The binder, a nanobody, covers a surface of a SnoaL-like domain-containing protein where helices, strands and loops meet. Aromatic and aliphatic side chains lie there among charged ones, and the nanobody reaches them mainly through its CDR2 and CDR3 loops.

Target sequence: MDTKTLIATYFEAFNAGQTDRMLDLLHDEVEHHVNEGQIRKGKDLFARFNAHMTECYRENLTDMVIFANEAGDRAAAEFVVNGTYLSTDEGLPPANGQTYRLPAGSFFTIRDGKISRVTTYYNLADWMRQVAG

Starting nanobody: QVQLQESGGGLVQPGGSLRLSCAASGSFFFPGSIGWYRQTPGNQRELVATIYLGDITYYADSLKGRFTISRENAENTVYLQMNSLKPEDTAIYYCKYSGGFYYFSPESYWGQGTQVTVSS

The predicted pose of the binder on its target:
């Protein structure tokens, strides 16, 4: 599977709520670099983060553009997160069903045909302004 | 591991002002949130205000307009400016740090509190 197809499949699985499909695309040693958060290593922590996000948020990614380098070991994506804030994520403002729209970007490394790093960036302060009222 | 130290409490007349300070230290990795809560005897602690990353603020509805939360990021210090104080504002004021799952910081920590008394 070429790198752009791998990343496209990953985001299709995200939008479909198919966590097992996402996990199958990850390297066993995957690093998850959460925006403003600490690095999480391994599929178990990735799956726990995804479950937490699904509990607190309902998100759909749109306007996706995927880039890859010639060697296919690096990729990037830019997109828009369209979401609803359903349950309070501790340490963040209270949830009350607010909707939000966030331009975002993700960066990837690929090792042995699997995603070995997911780094995601967005303007967290902008999100907080949208949801804190 | 995180220590919170409140200061700035005291006795003040109705209509007066106080500024509370909360200094955070220890193995503290921002960006969690820091908030102020208050408690009267026999009651639960109630939220006063919280400040988040990017200096985004949230206030309890009943206190909007009189209290202002702010932060000095270089020193990990959060302030609560309390104006137009009323006797019902008399309470122990606590600082709370909340990291949460998002920041991969599962703990919350409370300070020891500072007394505010509004009386003639």
């Amino acid at each position: 599977m070429d790198t752009k197809t791998l990343i496209a499949t990953y985001f299709e699985a995200f939008n479909a709520g198919q966590t097992d499909r996402m996990l199958d695309l990850l390297h066993d040693e995957v690093e998850h670099h959460v925006n403003e958060g600490q690095i999480r290593k391994g599929k178990d922590l990735f799956a726990r983060f995804n479950a937490h996000m699904t509990e607190c948020y309902r998100e759909n990614l749109t306007d996706m553009v995927i880039f890859a380098n010639e060697a296919g070991d690096r990729a990037a994506a830019e997109f828009v997160v369209n979401g609803t804030y359903l349950s309070t994520d501790e340490g963040l403002p209270p949830a009350n069903g607010q909707t939000y729209r966030l331009p975002a970007g993700s960066f990837f490394t690929i090792r042995d045909g699997k995603i070995s790093r997911v780094t995601t960036y967005y303007n967290l302060a902008d999100w907080m302004r949208q949801v804190a009222g | 591991q995180v220590q919170l130290q409140e200061s700035g409490g005291g006795l003040v007349q109705p209509g007066g002002s106080l500024r509370l300070s909360c200094a955070a230290s220890g193995s503290f990795f921002f960006p969690g949130s820091i908030g102020w809560y208050r408690q009267t005897p026999g009651n639960q602690r109630e939220l006063v205000a919280t400040i988040y990353l990017g200096d985004i603020t949230y206030y309890a509805d009943s206190l909007k307009g009189r209290f202002t939360i702010s932060r000095e990021n270089a020193e990990n210090t959060v302030y609560l400016q309390m104006n137009s104080l009323k006797p019902e504002d008399t309470a122990i004021y606590y600082c709370k740090y909340s990291g949460g799952f998002y920041y991969f910081s599962p703990e919350s920590y409370w300070g020891q509190g500072t007394q505010v008394t509004v009386s003639s």

All structures and effects of substitutions are inferred from a structure prediction model, and none is measured. Residues are numbered sequentially along each chain, not by an antibody scheme. Each mutant is built on and compared with the template, the best design so far, and its substitutions are kept only if it becomes the new template.

Per the model, leucine in place of the binder's Phe101, with aspartate in place of Ser108, probably lowers affinity. Phe101, in CDR3, rests against the target's Phe49 and His52, and its backbone hydrogen-bonds to Arg40, whereas Ser108 has no stable contact. The mutant cannot be placed reliably. Loss of the ring is a plausible cause, though the added charge may contribute.

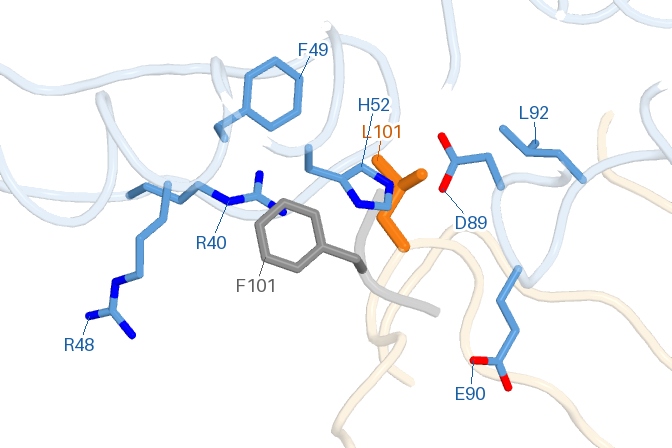
Leucine in place of Phe101 (old side chain gray, new orange), overlaid on the template's pose near target Arg40, Phe49 and His52 (blue). Throughout, dashed lines are the polar contacts of just the one model drawn; a bond that most other predictions lack is treated as absent in the text.

Introduced into the template, proline in place of Gly100 and alanine in place of Phe101 produce a predicted loss in binding. Gly100 only grazes the target's Glu90, but proline restricts the backbone just where alanine removes a ring. Either could explain why no dependable pose emerges.

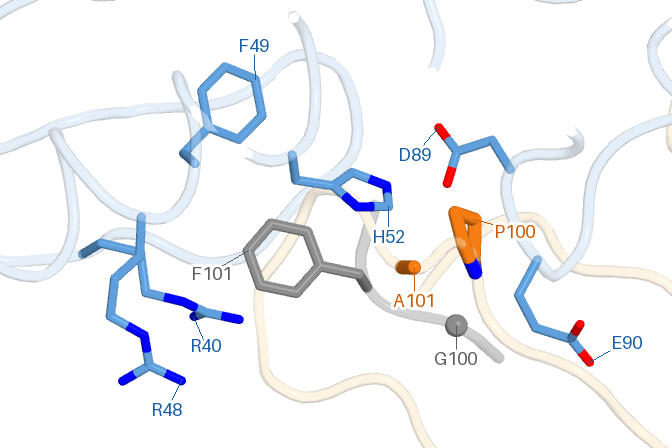
Proline in place of Gly100 and alanine in place of Phe101, with target Phe49, His52 and Glu90.

With arginine in place of Tyr58, alanine in place of Ser98 and arginine in place of Tyr102, the binder is expected to bind about equally well. Residue 58 stays against the target's Pro94, and Ala98 meets Glu90. Arg102 gives up the tyrosine's contacts with target Val34, Asn35, Arg40 and Leu124 but keeps Leu92 and Tyr122. It also reaches Met53, Tyr57 and Asp89 and forms a salt bridge with Glu59, while the binder's Phe101 loses its bond to Arg40. Gains and losses appear to cancel, and the template stands.

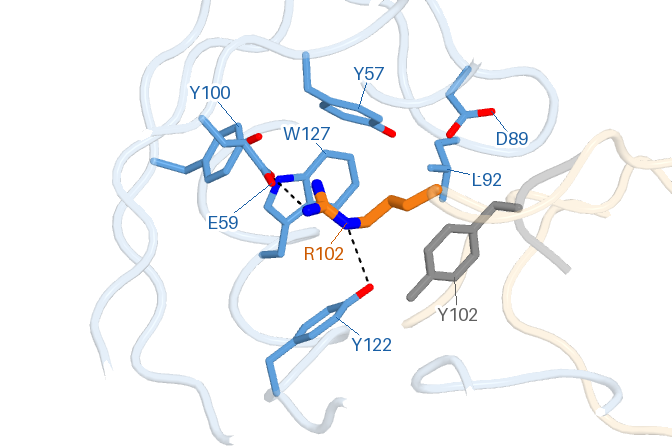
Arginine in place of Tyr102, with target Tyr57, Glu59, Asp89 and Tyr122.

For the mutant with only alanine in place of Phe101, predicted affinity falls. The model finds no convincing complex, which suggests that this template relies on the ring lying against the target's Phe49 and His52.

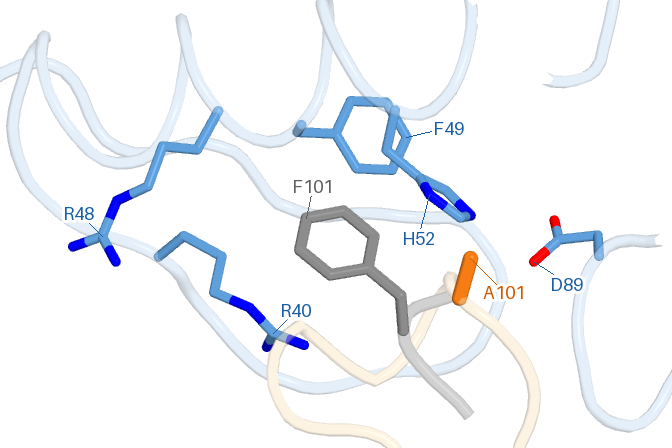
Alanine in place of Phe101, with target Arg40, Phe49 and His52.

Tryptophan in place of Phe29, threonine in place of Ile56 and isoleucine in place of Tyr103 presumably make the binder inferior to the template in modelled binding. Phe29 has no lasting contact, but Ile56 lies on the target's Met128 and Arg129, and Tyr103 on Glu36, Leu92 and Leu124. Both largely nonpolar contacts may suffer, although the uncertain pose leaves the cause open.

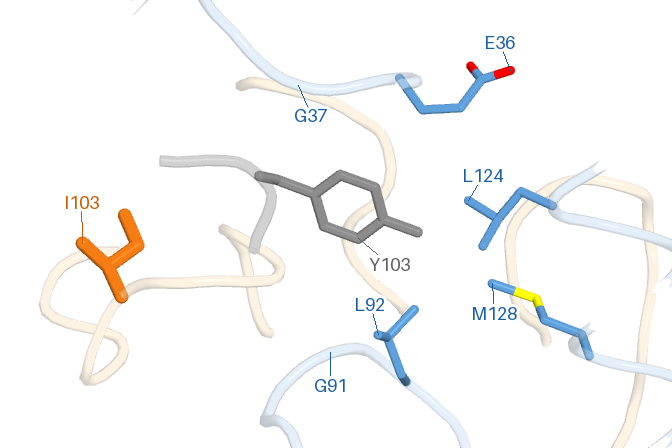
Isoleucine in place of Tyr103, overlaid on the template's pose near target Glu36, Leu92 and Leu124.

According to the model, arginine in place of Tyr52 and glutamate in place of Tyr103 probably reduce affinity. Tyr52, in CDR2, covers the target's Gly91, Leu92, Pro93 and Met128, and Tyr103 shares Leu92. Charged groups are likely poor substitutes for rings on this surface, and the mutant has no well-defined binding mode.

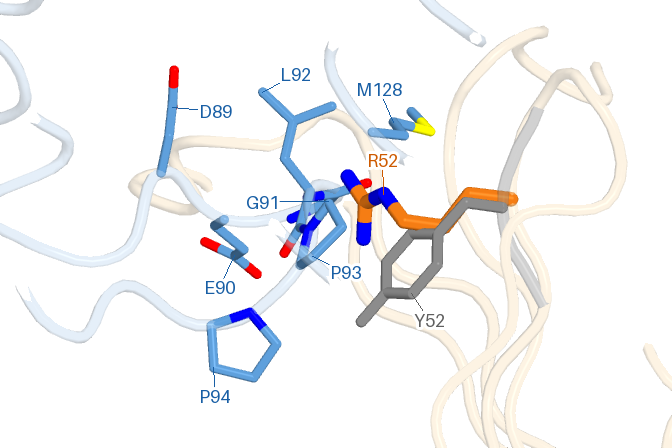
Arginine in place of Tyr52, overlaid on the template's pose near target Gly91, Leu92, Pro93 and Met128.

Glycine in place of both Phe101 and Phe104 produces a computed loss in binding. Phe104 lies against the target's Gln38, Arg40 and Leu45, so the pair strips side-chain packing from either end of the binder's aromatic CDR3 stretch and probably loosens the loop. No reliable pose remains, and the two effects cannot be separated.

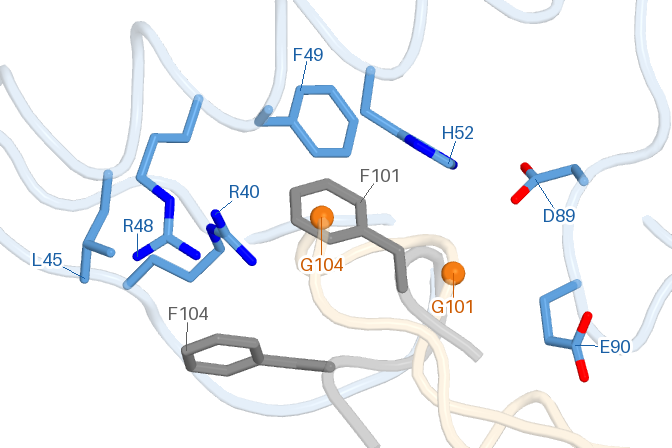
Glycine in place of Phe101 and Phe104, with target Arg40, Leu45, Phe49 and His52.

If tyrosine is put in place of Ser98, the binder is predicted to bind worse. The serine just brushes the target's Glu90 and Gly91. The mutant's placement is uncertain, but a large ring plausibly lacks room beside this target loop.

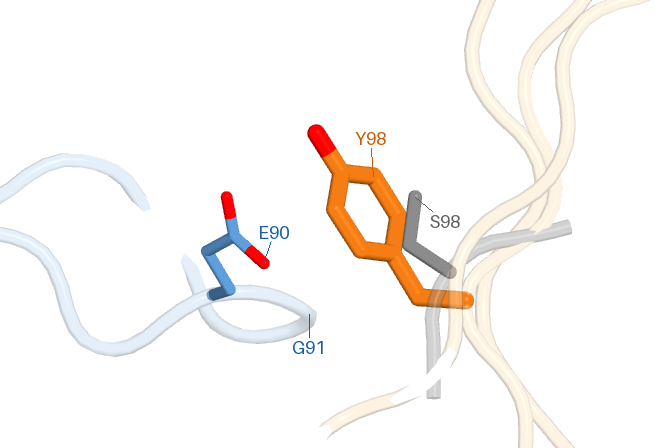
Tyrosine in place of Ser98, with target Glu90 and Gly91.

For the mutant with isoleucine in place of Ser33 and asparagine in place of Tyr58, modelled affinity drops. Ser33, in CDR1, sits at the edge of the target's Gly91, and Tyr58 leans on Pro94. Crowding at the former or lost packing at the latter could explain why the model settles on no pose.

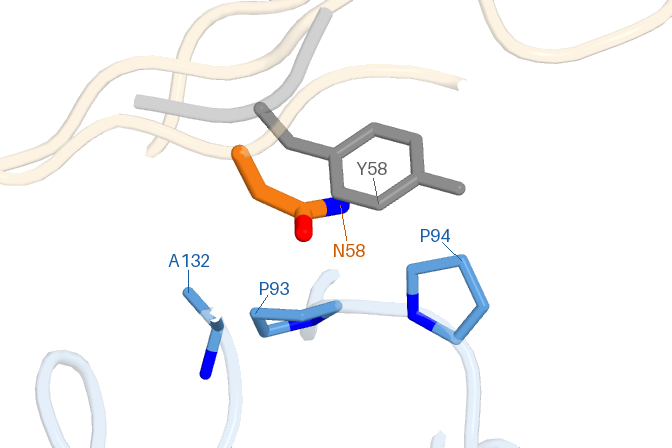
Asparagine in place of Tyr58, with target Pro93 and Pro94.

In terms of predicted binding, lysine in place of Phe101 presumably leaves the binder inferior to the template. A flexible cation replaces the ring on the target's Phe49 and His52, close to the like-charged Arg40. The complex is poorly defined, as with every replacement of Phe101 so far.

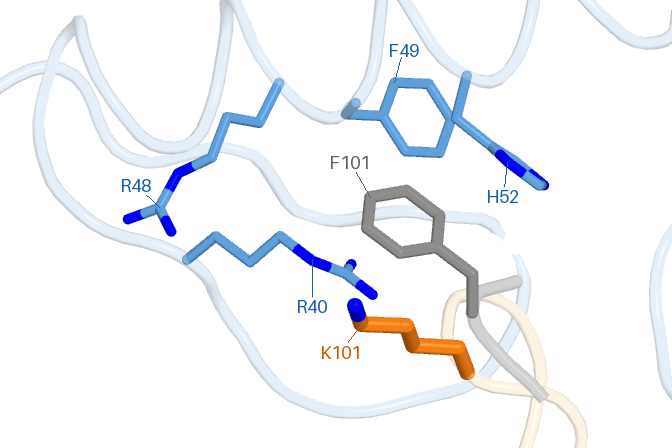
Lysine in place of Phe101, with target Arg40, Arg48, Phe49 and His52.

Per the model, lysine in place of Tyr52 probably lowers affinity by a large margin. No credible pose is found. This substitution isolates position 52 and suggests that the target's Gly91 to Pro93 stretch and Met128 need a broad, uncharged partner.

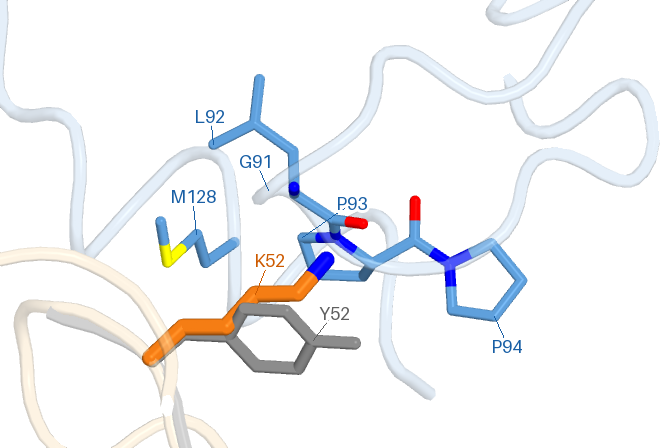
Lysine in place of Tyr52, overlaid on the template's pose near target Gly91, Leu92, Pro93 and Met128.

Introduced together, arginine in place of Tyr102, phenylalanine in place of Tyr103 and glycine in place of Phe104 produce a predicted gain in binding. Arg102 leaves the target's Val34 and Asn35 to lie along Met53, Tyr57 and Leu92, hydrogen-bonding to Tyr57 and Tyr122. Phe103 keeps the packing on target Leu92 and Leu124 and adds a main-chain hydrogen bond with Gln38. Gly104 trades side-chain packing for a backbone bond to target Arg40. The loop appears to reseat as a unit, and no single substitution can be credited. This mutant becomes the template.

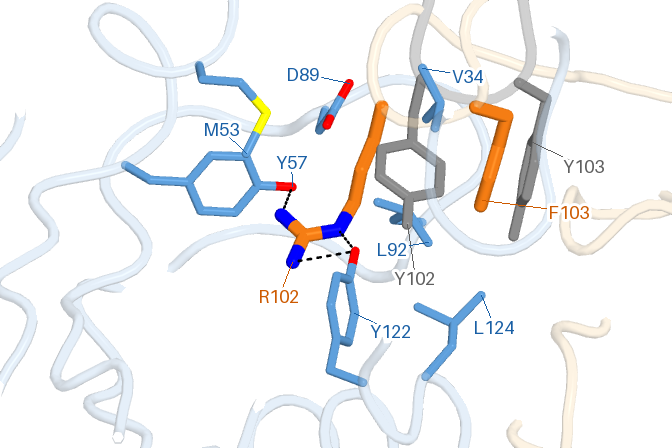
Arginine in place of Tyr102 and phenylalanine in place of Tyr103, with target Met53, Tyr57, Leu92, Tyr122 and Leu124.

With glutamate in place of Ile56 and lysine in place of Ser105, the binder is expected to bind far worse. Ile56 now rests on the target's Met128 and Ala132, while Ser105 skims Gln38 and Arg40. An acid on a nonpolar patch and a cation beside an arginine are both plausible liabilities, and the model cannot position this mutant with confidence.

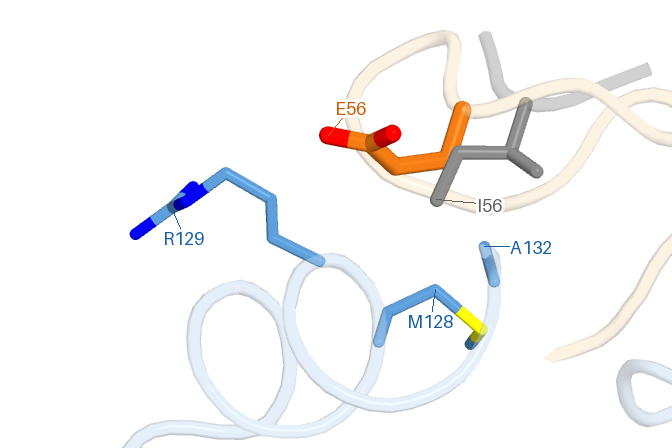
Glutamate in place of Ile56, with target Met128, Arg129 and Ala132.

For the mutant with leucine in place of both Pro31 and Gly54, predicted affinity rises. Leu31, in CDR1, keeps the proline's contact with the target's Glu36. Leu54, in CDR2, reaches Ala125 on a target helix, where glycine made no consistent contact. The binder's Ser98 also gains packing and a hydrogen bond with Glu90. Added nonpolar coverage is a reasonable explanation, though neither leucine is tested alone. Both pass into the new template.

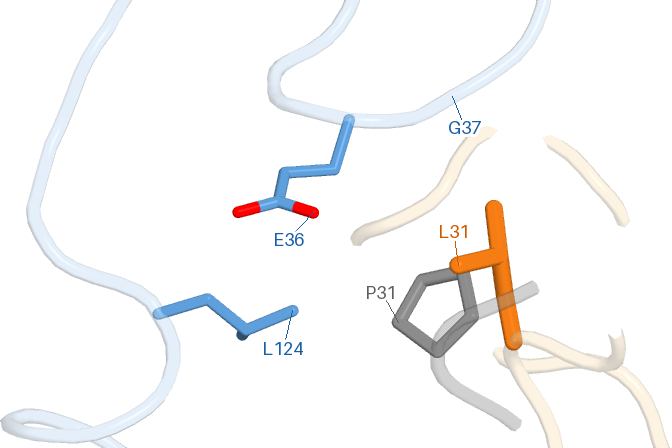
Leucine in place of Pro31, with target Glu36, Gly37 and Leu124.

In this background, alanine in place of Phe101 presumably makes the binder superior to the template in computed binding. The ring now packs only on the target's His52, having lost Phe49. Alanine keeps that contact, and its backbone hydrogen-bonds to Asp89. The binder's Gly99 gains a main-chain bond with Gly91, while Ser98 loses its bond to Glu90. The substitution that was unfavorable in the starting design is therefore adopted, probably because the remodelled CDR3 no longer depends on the ring and settles better without it.

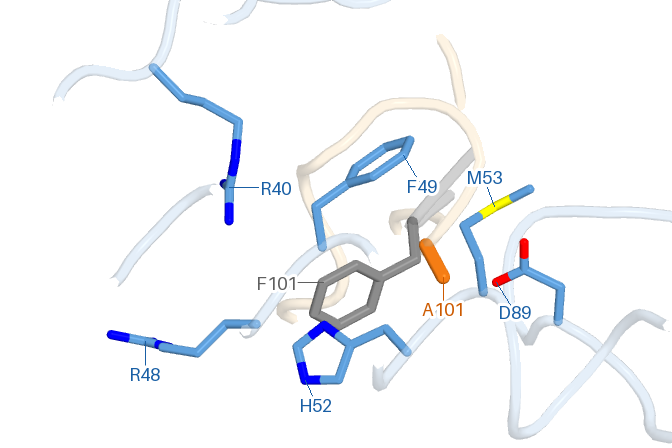
Alanine in place of Phe101, with target His52 and Asp89.

Per the model, arginine in place of Tyr58, alanine in place of Ser98 and glutamate in place of Ser105 probably leave affinity about unchanged. Arg58 exchanges the target's Pro94 for a hydrogen bond to the Ala132 backbone, and Ala98 stays on Glu90. Glu105 forms salt bridges with target Arg40 and Arg48, where serine had no regular partner. The binder's Gly100 gains a main-chain bond with Glu90, but Gly99 and Gly104 lose their bonds to Gly91 and Arg40. These changes seem to offset one another, and the template is retained.

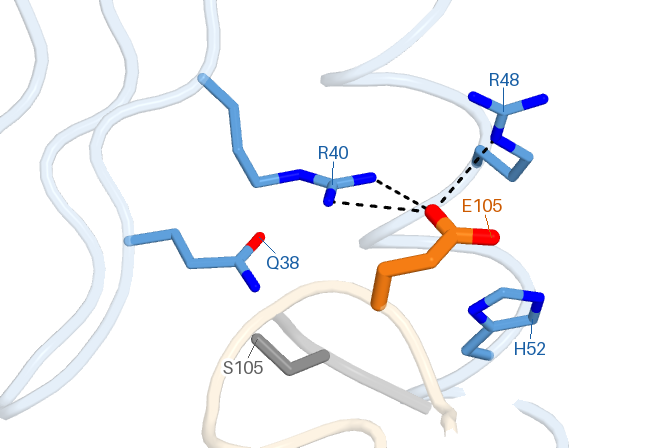
Glutamate in place of Ser105, with target Gln38, Arg40 and Arg48.

Introduced alone, glutamate in place of Ser105 produces a predicted loss in binding. Here it packs against and hydrogen-bonds to the target's Gln38, without forming the salt bridges. The binder's Gly99 loses its bond with Gly91, and Arg102 its bond to the target's Tyr100. The new contact apparently fails to repay this disturbance of the loop.

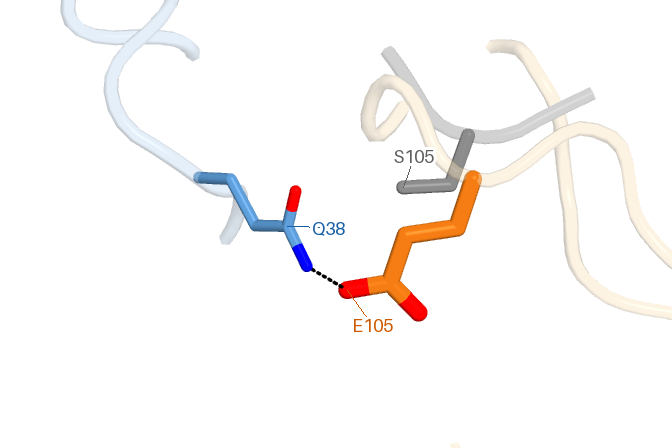
Glutamate in place of Ser105, with target Gln38.

If serine is put in place of Leu53, phenylalanine in place of Ser98 and valine in place of Ala101, the binder is predicted to bind far worse. The pose shifts. Residue 53, already marginal, only grazes the target's Met128, and Phe98 presses on Glu90 and Gly91. Val101 loses the packing on His52 and the bond to Asp89. The binder's Ser33 and Tyr52 find new bonds to the target backbone, but Leu54 leaves Met128 and Gly99 loses its bond with Gly91. Bulk at position 98 is a suspect, given the tyrosine result, although any of the three may contribute.

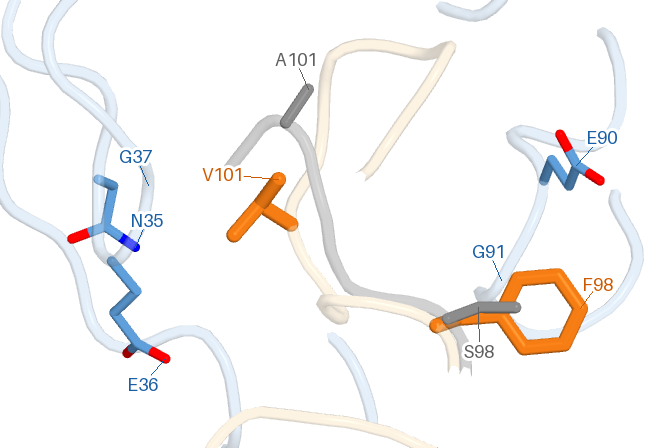
Valine in place of Ala101 and phenylalanine in place of Ser98, with the template overlaid on the new pose near target Asn35, Glu36, Glu90 and Gly91.

The best design overall carries Leu31, Leu54, Ala101, Arg102, Phe103 and Gly104. Its interface is modelled with confidence, and it is predicted to bind far better than the starting nanobody.

Final nanobody: QVQLQESGGGLVQPGGSLRLSCAASGSFFFLGSIGWYRQTPGNQRELVATIYLLDITYYADSLKGRFTISRENAENTVYLQMNSLKPEDTAIYYCKYSGGARFGSPESYWGQGTQVTVSS

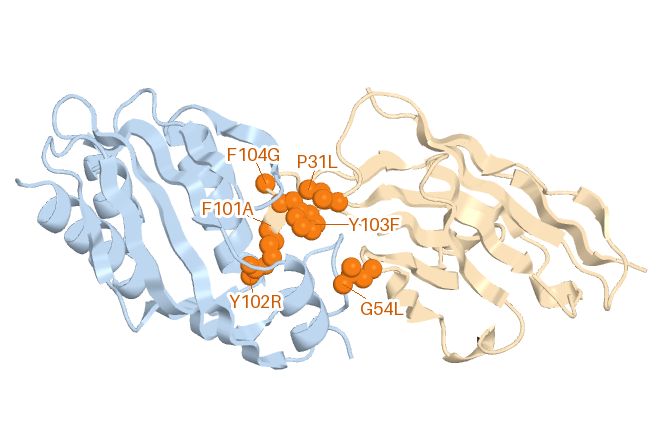
The final complex, with the target pale blue, the binder pale orange and side chains that differ from the start as orange spheres.

Against this target, the predictions favor nonpolar coverage from CDR2. The binder's Tyr52 lays an aromatic ring over the target's Gly91 to Pro94 loop, and aliphatic Leu54 and Ile56 cover Ala125, Met128 and Ala132. In CDR3, the preferred arrangement has a ring at position 103 on target Leu92 and Leu124, beside a long cation at 102. That arginine packs among target Met53, Tyr57, Leu92, Tyr122 and Trp127, pairs with Glu59 and hydrogen-bonds to Tyr100 and Tyr122. Small residues at binder positions 99, 101 and 104 accompany backbone bonds to target Gly91, Asp89 and Arg40, but alanine at 101 is favored only in the later background, with CDR3 remodelled.

The predictions argue against lysine at binder position 52, a bulky ring at 98 and glutamate alone at 105. Less directly, they disfavor polar or charged residues at 56 and the loss of the ring at 103. New salt bridges bring no evident advantage where the loop gives up backbone hydrogen bonds as they form.